# An antibody Fv against a bacterial Imm33-like domain

The site on this bacterial Imm33-like domain-containing protein posed a problem of mixed chemistry. Aromatic and aliphatic side chains lay among numerous carboxylates, so a binder had to cover greasy surface without burying charges that lacked a partner.

Target: MRSSKEVCLKFDVTPYPIDGGEKLGIAIETIGKLPINGMRLEPENGTCGWFIWCGEEFSEDDDFFKPLHVNHIGNYLPEIEPYLSLPPGFRFLIAGEYEDVWHDPELGSM

Starting Fv: VH: QVQLVQSGAEMKKPGASVKVSCKASGYTYFLYSMHWVRQAPGQGLEWMGWILFFFGRTNYAQKFQDWVTMTRDTSINTAYMELRLRSDDTAVYYCARNDIFSPYKKRMDWGQGTLVTVSS VL: DIQMTQSPSFLSASVGDRVTITCRASQGIRNHLAWYQQKPGKAPKLLIYAADKLERGVPSRFGGSGSGTEFTLTISSLQPEDFATYYCQQRFVLPWTFGPGTKVEIK

Predicted complex (target, then binder):
């Protein structure tokens, strides 16, 4: 598995650290589908800013994303751990060896 | 296809506020931004800001930062733009929906526009 | 803010002509450039995104090219429905600024 430092080097960004005690949002009921999507909003109120979902189907339910402490992500989706130091405004989409990482200005911070 | 229907034309005085609504109908993904763009008579387009619809996060052009508020009501699929009006704010105000699912599959739909006339 | 300029401001052309409109950014925006068509009394319509990608439903006579600071919109054979005002927009940094427009008129 690549480290978060290796991912940040590959995509030429300064790592934005996460704290294992911070929370992310994860659509737990989508786990097992592909691709795996992540997007990082500006952190607020004890969150690291990450929202994670799998597959291409979405829900309008306001509880689609469940809170999860970052230090527990290994129990759910260890594949995303290398990407979690990408700074706010970044997104990733992964499926096996397929990888796409980009900055999305519609998520706020440059 | 997504359809965006905006509220009707408004006539206001300087110092009043206007709140323009933009209701989306049709199949939509939750992950989209609603942009607001205005056009003064005979002039070009001016981007005002956006709201990330599901999350309620906003980003305003600096020119509008203290004058505009963008909100939404997810239960009725409606975005709102409220502007504290000055005498030079007469324009057609458009909402525009941009799907942000993937950088390779962009879609952008526009509302019909709402004329706001500010009479001095 | 990134300033966008367009050339020409006005263009007279006949049906069947090849039309080229140029857009210039005050600093590099990679390929984060969109083109819009607007007819009087109507909302703008997205034609091109990412500098050279056609939006769904846009006729193939429209094409975009360029990167960095210089971009072009080309209409290979102008049709009667193409008489409109065309705007470019950068989507690289906030605020997402528009060009001043190019009005394409019937000759």
């Amino acid at each position: 598995m690549r480290s978060s430092k290796e991912v940040c080097l590959k995509f030429d960004v300064t790592p934005y650290p996460i704290d294992g005690g911070e929370k992310l949002g994860i659509a737990i009921e989508t786990i097992g589908k592909l691709p795996i999507n992540g997007m990082r909003l500006e952190p607020e109120n004890g969150t690291c800013g990450w929202f994670i979902w799998c597959g291409e189907e979405f829900s309008e339910d306001d509880d689609f994303f469940k809170p999860l402490h970052v230090n527990h992500i290994g129990n759910y989706l260890p594949e995303i751990e290398p990407y979690l130091s990408l700074p706010p405004g970044f997104r990733f989409l992964i499926a096996g060896e397929y990888e796409d990482v980009w900055h999305d200005p519609e998520l706020g911070s440059m | 296809q997504v359809q965006l229907v905006q509220s009707g034309a408004e006539m206001k005085k300087p110092g009043a506020s206007v709140k323009v609504s933009c209701k989306a109908s049709g199949y939509t993904y939750f992950l989209y931004s609603m942009h607001w763009v205005r056009q003064a008579p005979g002039q070009g387009l001016e981007w005002m800001g956006w709201i990330l619809f599901f999350f309620g996060r906003t980003n305003y052009a600096q020119k509008f930062q203290d004058w505009v508020t963008m909100t939404r009501d997810t239960s009725i699929n409606t975005a709102y733009m409220e502007l504290r009006l000055r005498s030079d704010d007469t324009a057609v105000y458009y909402c525009a929906r941009n799907d942000i699912f993937s950088p390779y599959k962009k879609r952008m739909d526009w509302g019909q526009g709402t004329l706001v006339t500010v009479s001095s | 803010d990134i300033q966008m300029t367009q050339s020409p401001s006005f263009l007279s052309a006949s049906v069947g002509d090849r039309v080229t409109i140029t857009c210039r950014a005050s600093q590099g925006i990679r390929n984060h450039l969109a083109w819009y068509q607007q007819k009087p009394g109507k909302a703008p319509k997205l034609l091109i995104y990412a500098a050279d990608k056609l939006e769904r439903g846009v006729p193939s006579r429209f094409g975009g090219s360029g990167s960095g600071t210089e971009f072009t919109l080309t209409i290979s054979s102008l049709q009667p429905e193409d008489f409109a005002t065309y705007y470019c927009q950068q989507r690289f940094v906030l605020p997402w600024t528009f060009g001043p427009g190019t009005k394409v008129e019937i000759k």

All structures and binding outcomes here were computational predictions, and none was measured. Binder residues carry HC (heavy chain) or LC (light chain), unprefixed residues belong to the target, and numbering is sequential along each chain rather than by an antibody scheme. Each variant was compared with the parent, meaning the best design up to that point.

## 1. HC Ile100Leu

HC Ile100, in CDR-H3, lay against Glu106 and hydrogen-bonded to Arg91 through its backbone. With leucine there, the modelled interaction became much stronger, and this variant became the parent.

The backbone bond survived, while packing on Glu106 lapsed. HC Phe30 gained contact with Glu60, and HC Leu52 left Leu41. These changes hardly explained so large a gain, although moving the side-chain branch away from the backbone may have eased the loop's fit.

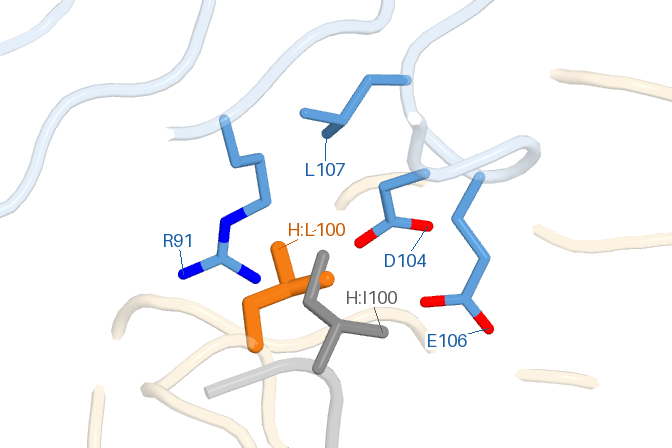
HC Ile100Leu is shown near Arg91, Asp104, Glu106 and Leu107, with the old side chain gray, the new one orange and target residues blue. Throughout, dashed lines are the polar contacts of just the one model drawn; some don't hold up in repeat predictions, and the text doesn't count them.

## 2. HC Tyr29Arg and HC Tyr104Leu

HC Tyr29 in CDR-H1 rested on Phe58, and HC Tyr104 in CDR-H3 hydrogen-bonded to Tyr98. The variant replacing both was inferior by the score.

Neither new residue held a steady contact, and HC Phe101 came away from Trp53 and Phe58. Leucine's lack of a hydroxyl and the weaker coverage of Phe58 were both plausible causes, but their effects could not be separated.

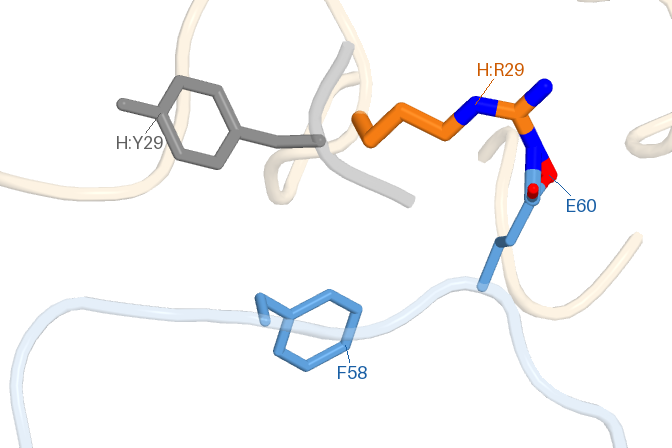
HC Tyr29Arg is drawn with Phe58 and Glu60.

## 3. HC Leu31Phe

HC Leu31 in CDR-H1 nestled against Met39, Trp53 and Phe65. Phenylalanine was predicted to be strongly deleterious.

The ring met Phe51 instead, and the binder shifted. A salt bridge formed between LC Arg30 and Asp100, but HC Phe54 lost Phe65 and HC Phe55 lost Met39. The hydrophobic patch probably could not accommodate a bigger, stiffer side chain here in the original orientation.

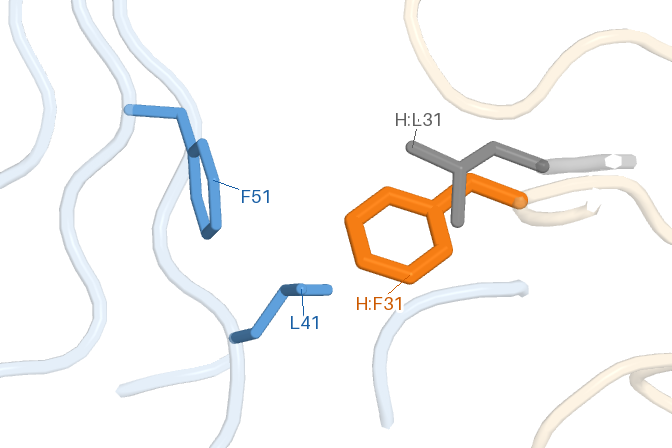
HC Leu31Phe is shown with Leu41 and Phe51, the old binder laid onto the new pose.

## 4. HC Arg57Ala and LC Glu55Arg

HC Arg57 in CDR-H2 packed along Leu41 and Glu44, formed a salt bridge with Glu44 and hydrogen-bonded to the Glu42 backbone. LC Glu55 in CDR-L2 had no consistent partner. Together, the edits made the modelled interaction much weaker.

Neither replacement engaged the target. Removing an arginine so well matched to this acidic loop was the likelier cause, though it was not tested alone.

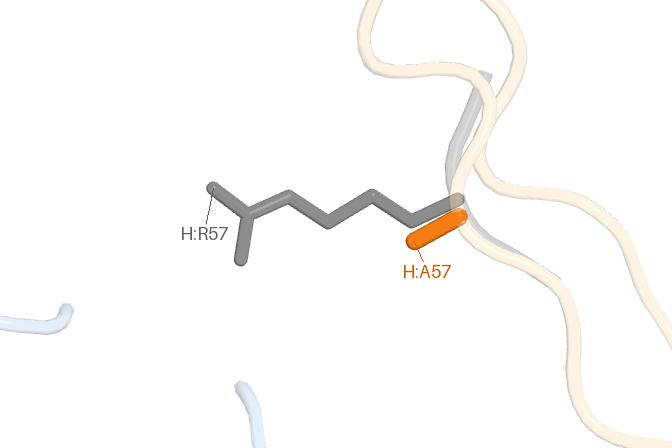
HC Arg57Ala is shown with the old binder laid onto the new pose and no target residue close enough to draw.

## 5. HC Phe30Trp

In the parent, HC Phe30 of CDR-H1 leaned on Glu60. Tryptophan was predicted to be about neutral, so the edit was not kept.

The indole reached Trp53, Phe58 and Phe65, but HC Tyr29 lost Phe58 and HC Phe101 lost Trp53. It seemed largely to take over surface that other binder residues had already covered.

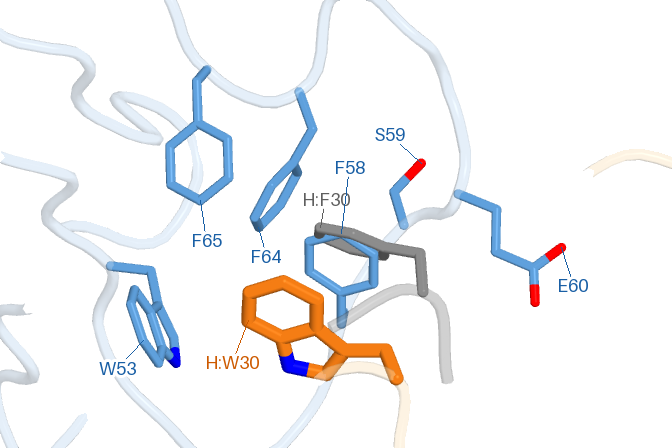
HC Phe30Trp is drawn among Trp53, Phe58, Ser59, Glu60, Phe64 and Phe65.

## 6. HC Leu100Phe

HC Leu100 held the backbone hydrogen bond to Arg91. The phenylalanine variant was far inferior by the score.

No reliable pose emerged, so its contacts could not be interpreted. Given the difference between leucine and isoleucine, this position was probably sensitive to shape, and a ring may have been too bulky.

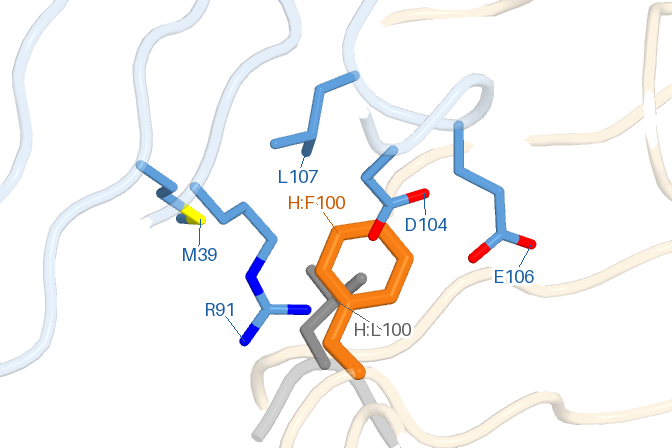
HC Leu100Phe is shown with Met39, Arg91, Asp104, Glu106 and Leu107.

## 7. HC Phe55Trp

HC Phe55 in CDR-H2 covered Met39, Leu41 and Phe51. Tryptophan strengthened the modelled interaction and was carried forward.

It kept the same partners, and elsewhere HC Tyr104 gained packing on Asp100. The broader ring probably covered this hydrophobic strand surface more fully without displacing its neighbours.

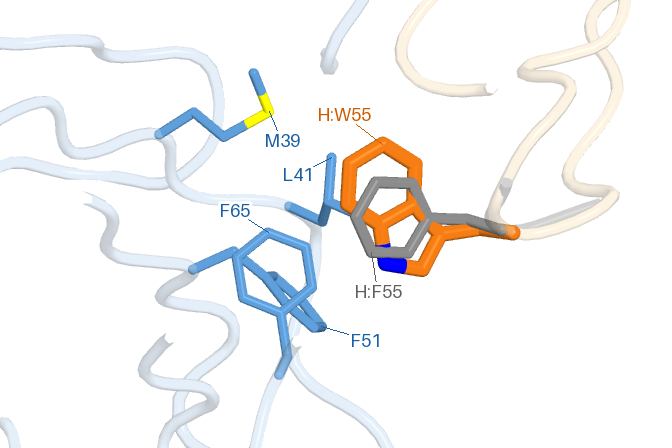
HC Phe55Trp is drawn with Met39, Leu41, Phe51 and Phe65.

## 8. HC Pro103Thr and HC Tyr104Trp

In CDR-H3, HC Pro103 sat on Leu93 and Trp102, while HC Tyr104 hydrogen-bonded to Tyr98 and Asp100 and also packed on the latter. Changing both was predicted to be highly deleterious.

The pose moved. Threonine touched Pro35 and Glu56 and hydrogen-bonded to Asn37 and the Gly55 backbone; tryptophan met Pro35, Leu93 and Tyr98 and hydrogen-bonded to Glu56. Meanwhile HC Leu31, HC Phe54 and HC Trp55 each lost a hydrophobic partner. Losing proline's rigidity, adding bulk, or both may have repositioned the loop at the expense of the wider interface.

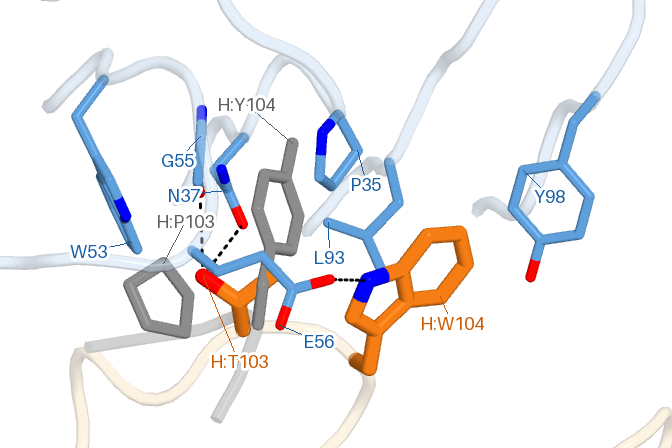
HC Pro103Thr and HC Tyr104Trp are shown with Pro35, Asn37, Trp53, Gly55, Glu56, Leu93 and Tyr98, the old binder laid onto the new pose.

## 9. HC Tyr29Asn and HC Asn98Arg

HC Tyr29 touched Phe58, and HC Asn98 in CDR-H3 hydrogen-bonded to Glu106. This variant was superior by the score, and both edits entered the parent.

Asparagine retained the Phe58 contact. Arginine lay along Glu106 and formed salt bridges with both it and Asp104, while HC Leu52 regained Leu41. Pairing a cation with neighbouring carboxylates was the most plausible benefit, but neither edit was isolated.

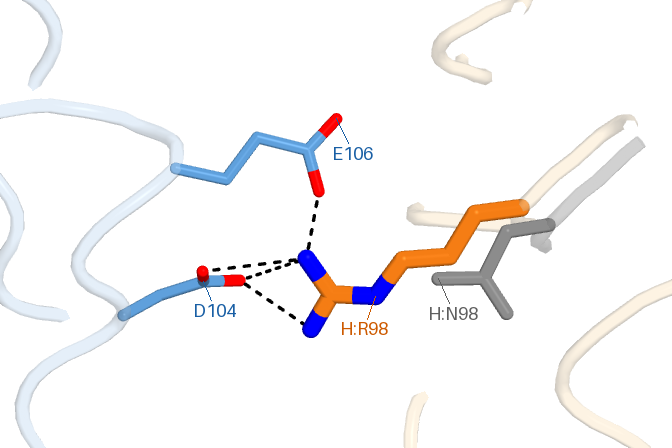
HC Asn98Arg is drawn with Asp104 and Glu106.

## 10. HC Leu52Gln

HC Leu52 in CDR-H2 rested against Leu41. With glutamine, the modelled interaction weakened sharply.

The amide hydrogen-bonded to the backbone of Glu106 and Leu107, the binder moved, and HC Asn29 and HC Phe30 both lost Phe58. The new polar bonds apparently came with a poorer overall fit than the leucine had allowed.

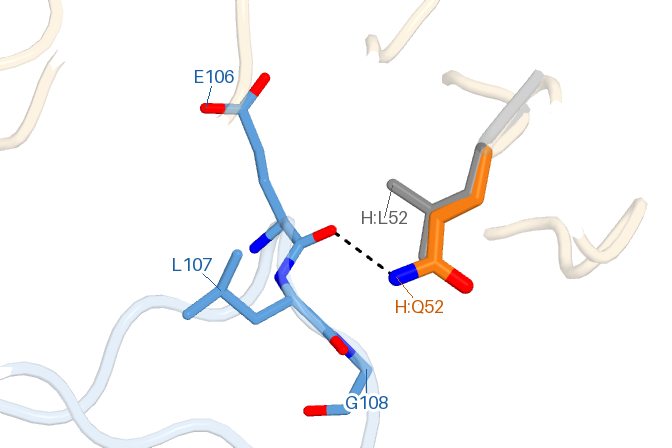
HC Leu52Gln is shown with Glu106, Leu107 and Gly108, the old binder laid onto the new pose.

## 11. HC Leu100Ile and HC Tyr104Lys

HC Leu100 now touched Met39 as well as bonding to Arg91. HC Tyr104 lay on Leu93 and hydrogen-bonded to Tyr98 and Asp100. The two edits together were predicted to be deleterious.

Isoleucine kept leucine's contacts. Lysine kept Leu93 and formed a salt bridge with Asp100, but lost the Tyr98 bond. Variant 1 suggested that returning to isoleucine could account for the decline, leaving lysine's own effect uncertain.

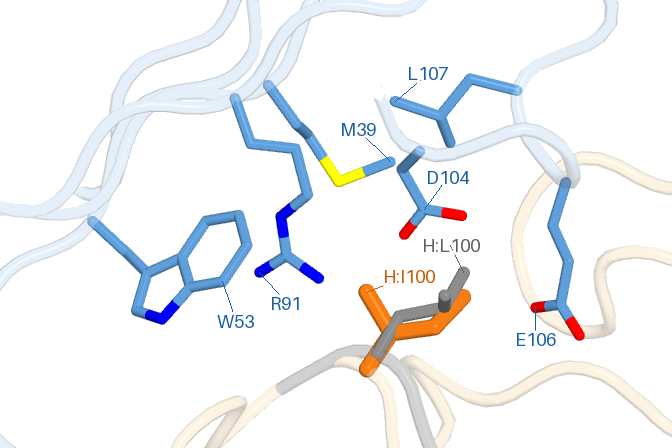
HC Leu100Ile is drawn with Met39, Trp53, Arg91, Asp104, Glu106 and Leu107.

## 12. HC Leu52Gln and HC Trp55Asn

HC Leu52 contacted Leu41, and HC Trp55 spanned Met39, Leu41 and Phe51. Making both polar gave a variant far inferior by the score.

The pose shifted, glutamine again bound the Glu106 and Leu107 backbone, and asparagine only grazed Glu44. Giving up the ring's hydrophobic contacts was probably costly, although glutamine alone had already caused a large predicted loss.

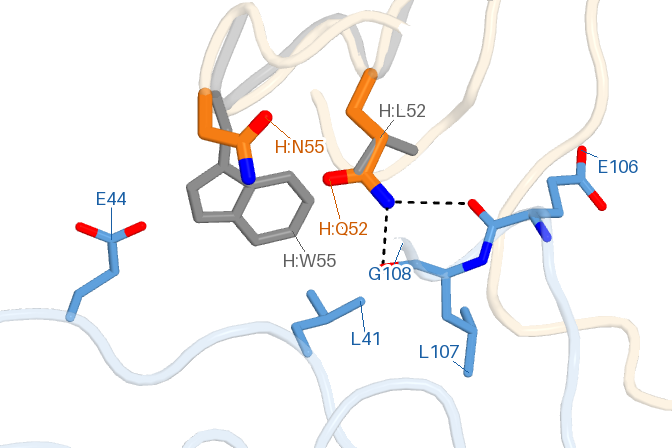
HC Leu52Gln and HC Trp55Asn are shown with Leu41, Glu44, Glu106, Leu107 and Gly108, the old binder laid onto the new pose.

## 13. HC Leu31Phe and LC Phe92Tyr

In this parent, HC Leu31 sat against Phe58 and Phe65, while LC Phe92 in CDR-L3 just brushed Pro105. The modelled interaction became far weaker with these edits.

LC Tyr92 remained marginal. HC Phe31 met Phe64 and Phe65, and both HC Phe30 and HC Phe54 lost Phe58. As in variant 3, the ring at HC 31 seemed to disturb the surrounding packing.

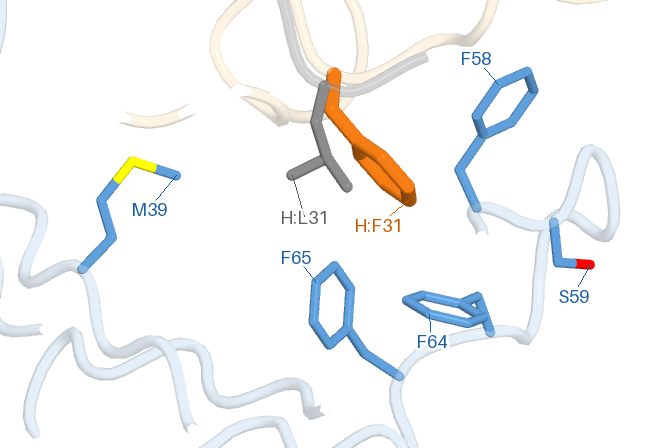
HC Leu31Phe is drawn with Met39, Phe58, Ser59, Phe64 and Phe65.

## 14. HC Phe101Leu and LC Trp96Tyr

HC Phe101 in CDR-H3 lay across Trp53, Glu56, Glu57 and Phe58, and LC Trp96 in CDR-L3 rested on Glu106. The edited variant was inferior by the score.

Tyrosine packed on Pro105 and Glu106 and added a hydrogen bond to Glu106. Leucine, however, only skimmed Trp53, Glu56, Phe58 and Arg91, and CDR-H1 lost contacts with Phe58 and Phe65. Poorer coverage of the aromatic patch was the likelier cause.

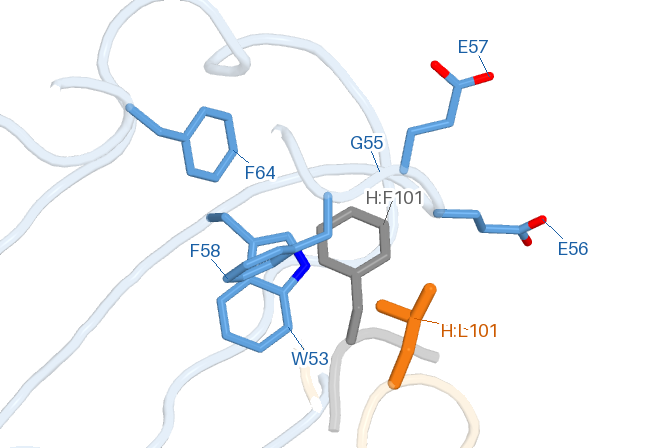
HC Phe101Leu is shown with Trp53, Gly55, Glu56, Glu57, Phe58 and Phe64.

## 15. HC Leu31Tyr and HC Tyr104Thr

HC Leu31 contacted Phe58 and Phe65, and HC Tyr104 engaged Leu93, Tyr98 and Asp100. This pair of edits was predicted to be severely deleterious.

The binder found no dependable pose. Another ring at HC 31 may have crowded the interface, and threonine was probably too short to replace tyrosine's bonds, but neither explanation could be checked.

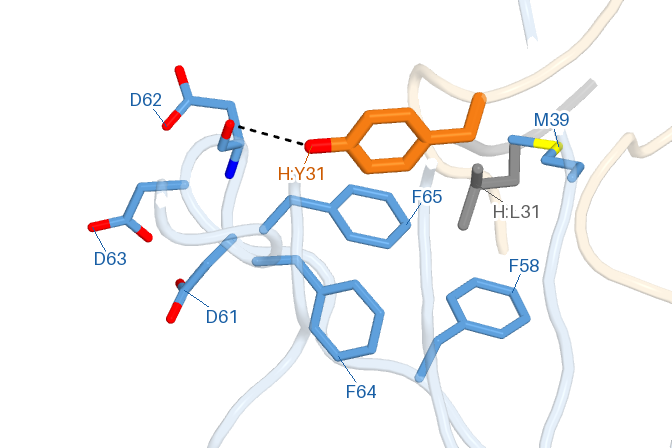
HC Leu31Tyr is drawn with Met39, Phe58, Asp61, Asp62, Asp63, Phe64 and Phe65.

## 16. HC Phe101Leu

HC Phe101, which covered Trp53 and Glu56 through Phe58, was here replaced alone. The modelled interaction weakened.

Leucine kept only Trp53, and CDR-H1 lost the same contacts as in variant 14. This edit was therefore sufficient for a predicted loss, suggesting that the ring both covered the target and helped seat the adjacent loop.

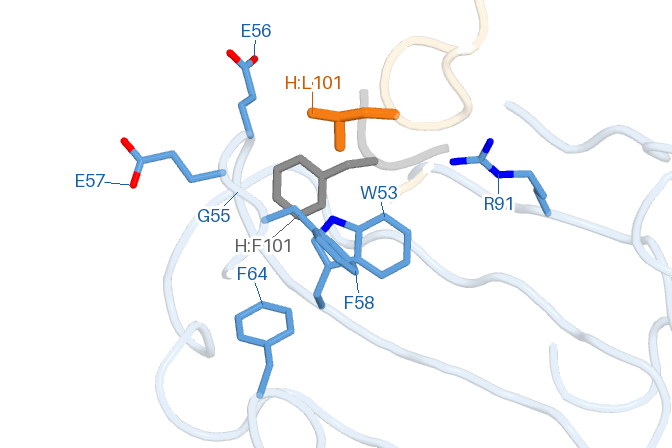
HC Phe101Leu is shown with Trp53, Gly55, Glu56, Glu57, Phe58, Phe64 and Arg91.

## The resulting design

Variant 9 was the best overall, carrying HC Tyr29Asn, HC Phe55Trp, HC Asn98Arg and HC Ile100Leu. It was far superior to the start by the score, and its interface was predicted with confidence.

Final Fv: VH: QVQLVQSGAEMKKPGASVKVSCKASGYTNFLYSMHWVRQAPGQGLEWMGWILFFWGRTNYAQKFQDWVTMTRDTSINTAYMELRLRSDDTAVYYCARRDLFSPYKKRMDWGQGTLVTVSS VL: DIQMTQSPSFLSASVGDRVTITCRASQGIRNHLAWYQQKPGKAPKLLIYAADKLERGVPSRFGGSGSGTEFTLTISSLQPEDFATYYCQQRFVLPWTFGPGTKVEIK

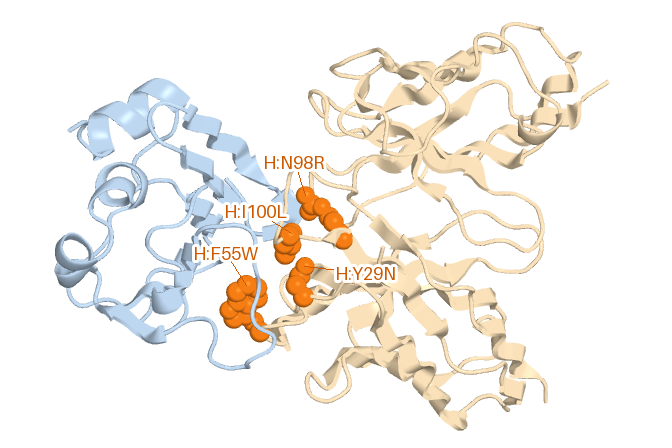
The whole final complex is shown with the target pale blue, the binder pale orange and side chains that differ from the start as orange spheres.

## What the predictions favored

The heavy chain carried most of the interface. On the hydrophobic surface, the predictions favored tryptophan at HC 55 over Met39, Leu41 and Phe51, and phenylalanine at HC 101 over Trp53 and Phe58. They favored leucine at HC 31 against Phe58 and Phe65, at HC 52 against Leu41, and at HC 100 beside Met39, with its backbone bonded to Arg91. HC 30 accepted either phenylalanine or tryptophan, and HC Phe54 helped cover Phe58 and Phe65.

At the acidic groups, the favored design placed HC Arg57 against Glu44 and HC Arg98 against Asp104 and Glu106. HC Ser33, HC His35, HC Trp50 and LC Trp96 also surrounded Glu106. HC Pro103 rested on Arg91, Leu93 and Trp102, and HC Tyr104 bonded to Tyr98 and Asp100. Support for these two residues and both arginines came only from paired edits.

The predictions argued against rings at HC 31 or HC 100, isoleucine at HC 100, glutamine at HC 52 and shrinking HC 101 to leucine. They favored reinforcing the existing pose, since every variant that shifted it was far inferior by the score, even when it gained hydrogen bonds or a salt bridge.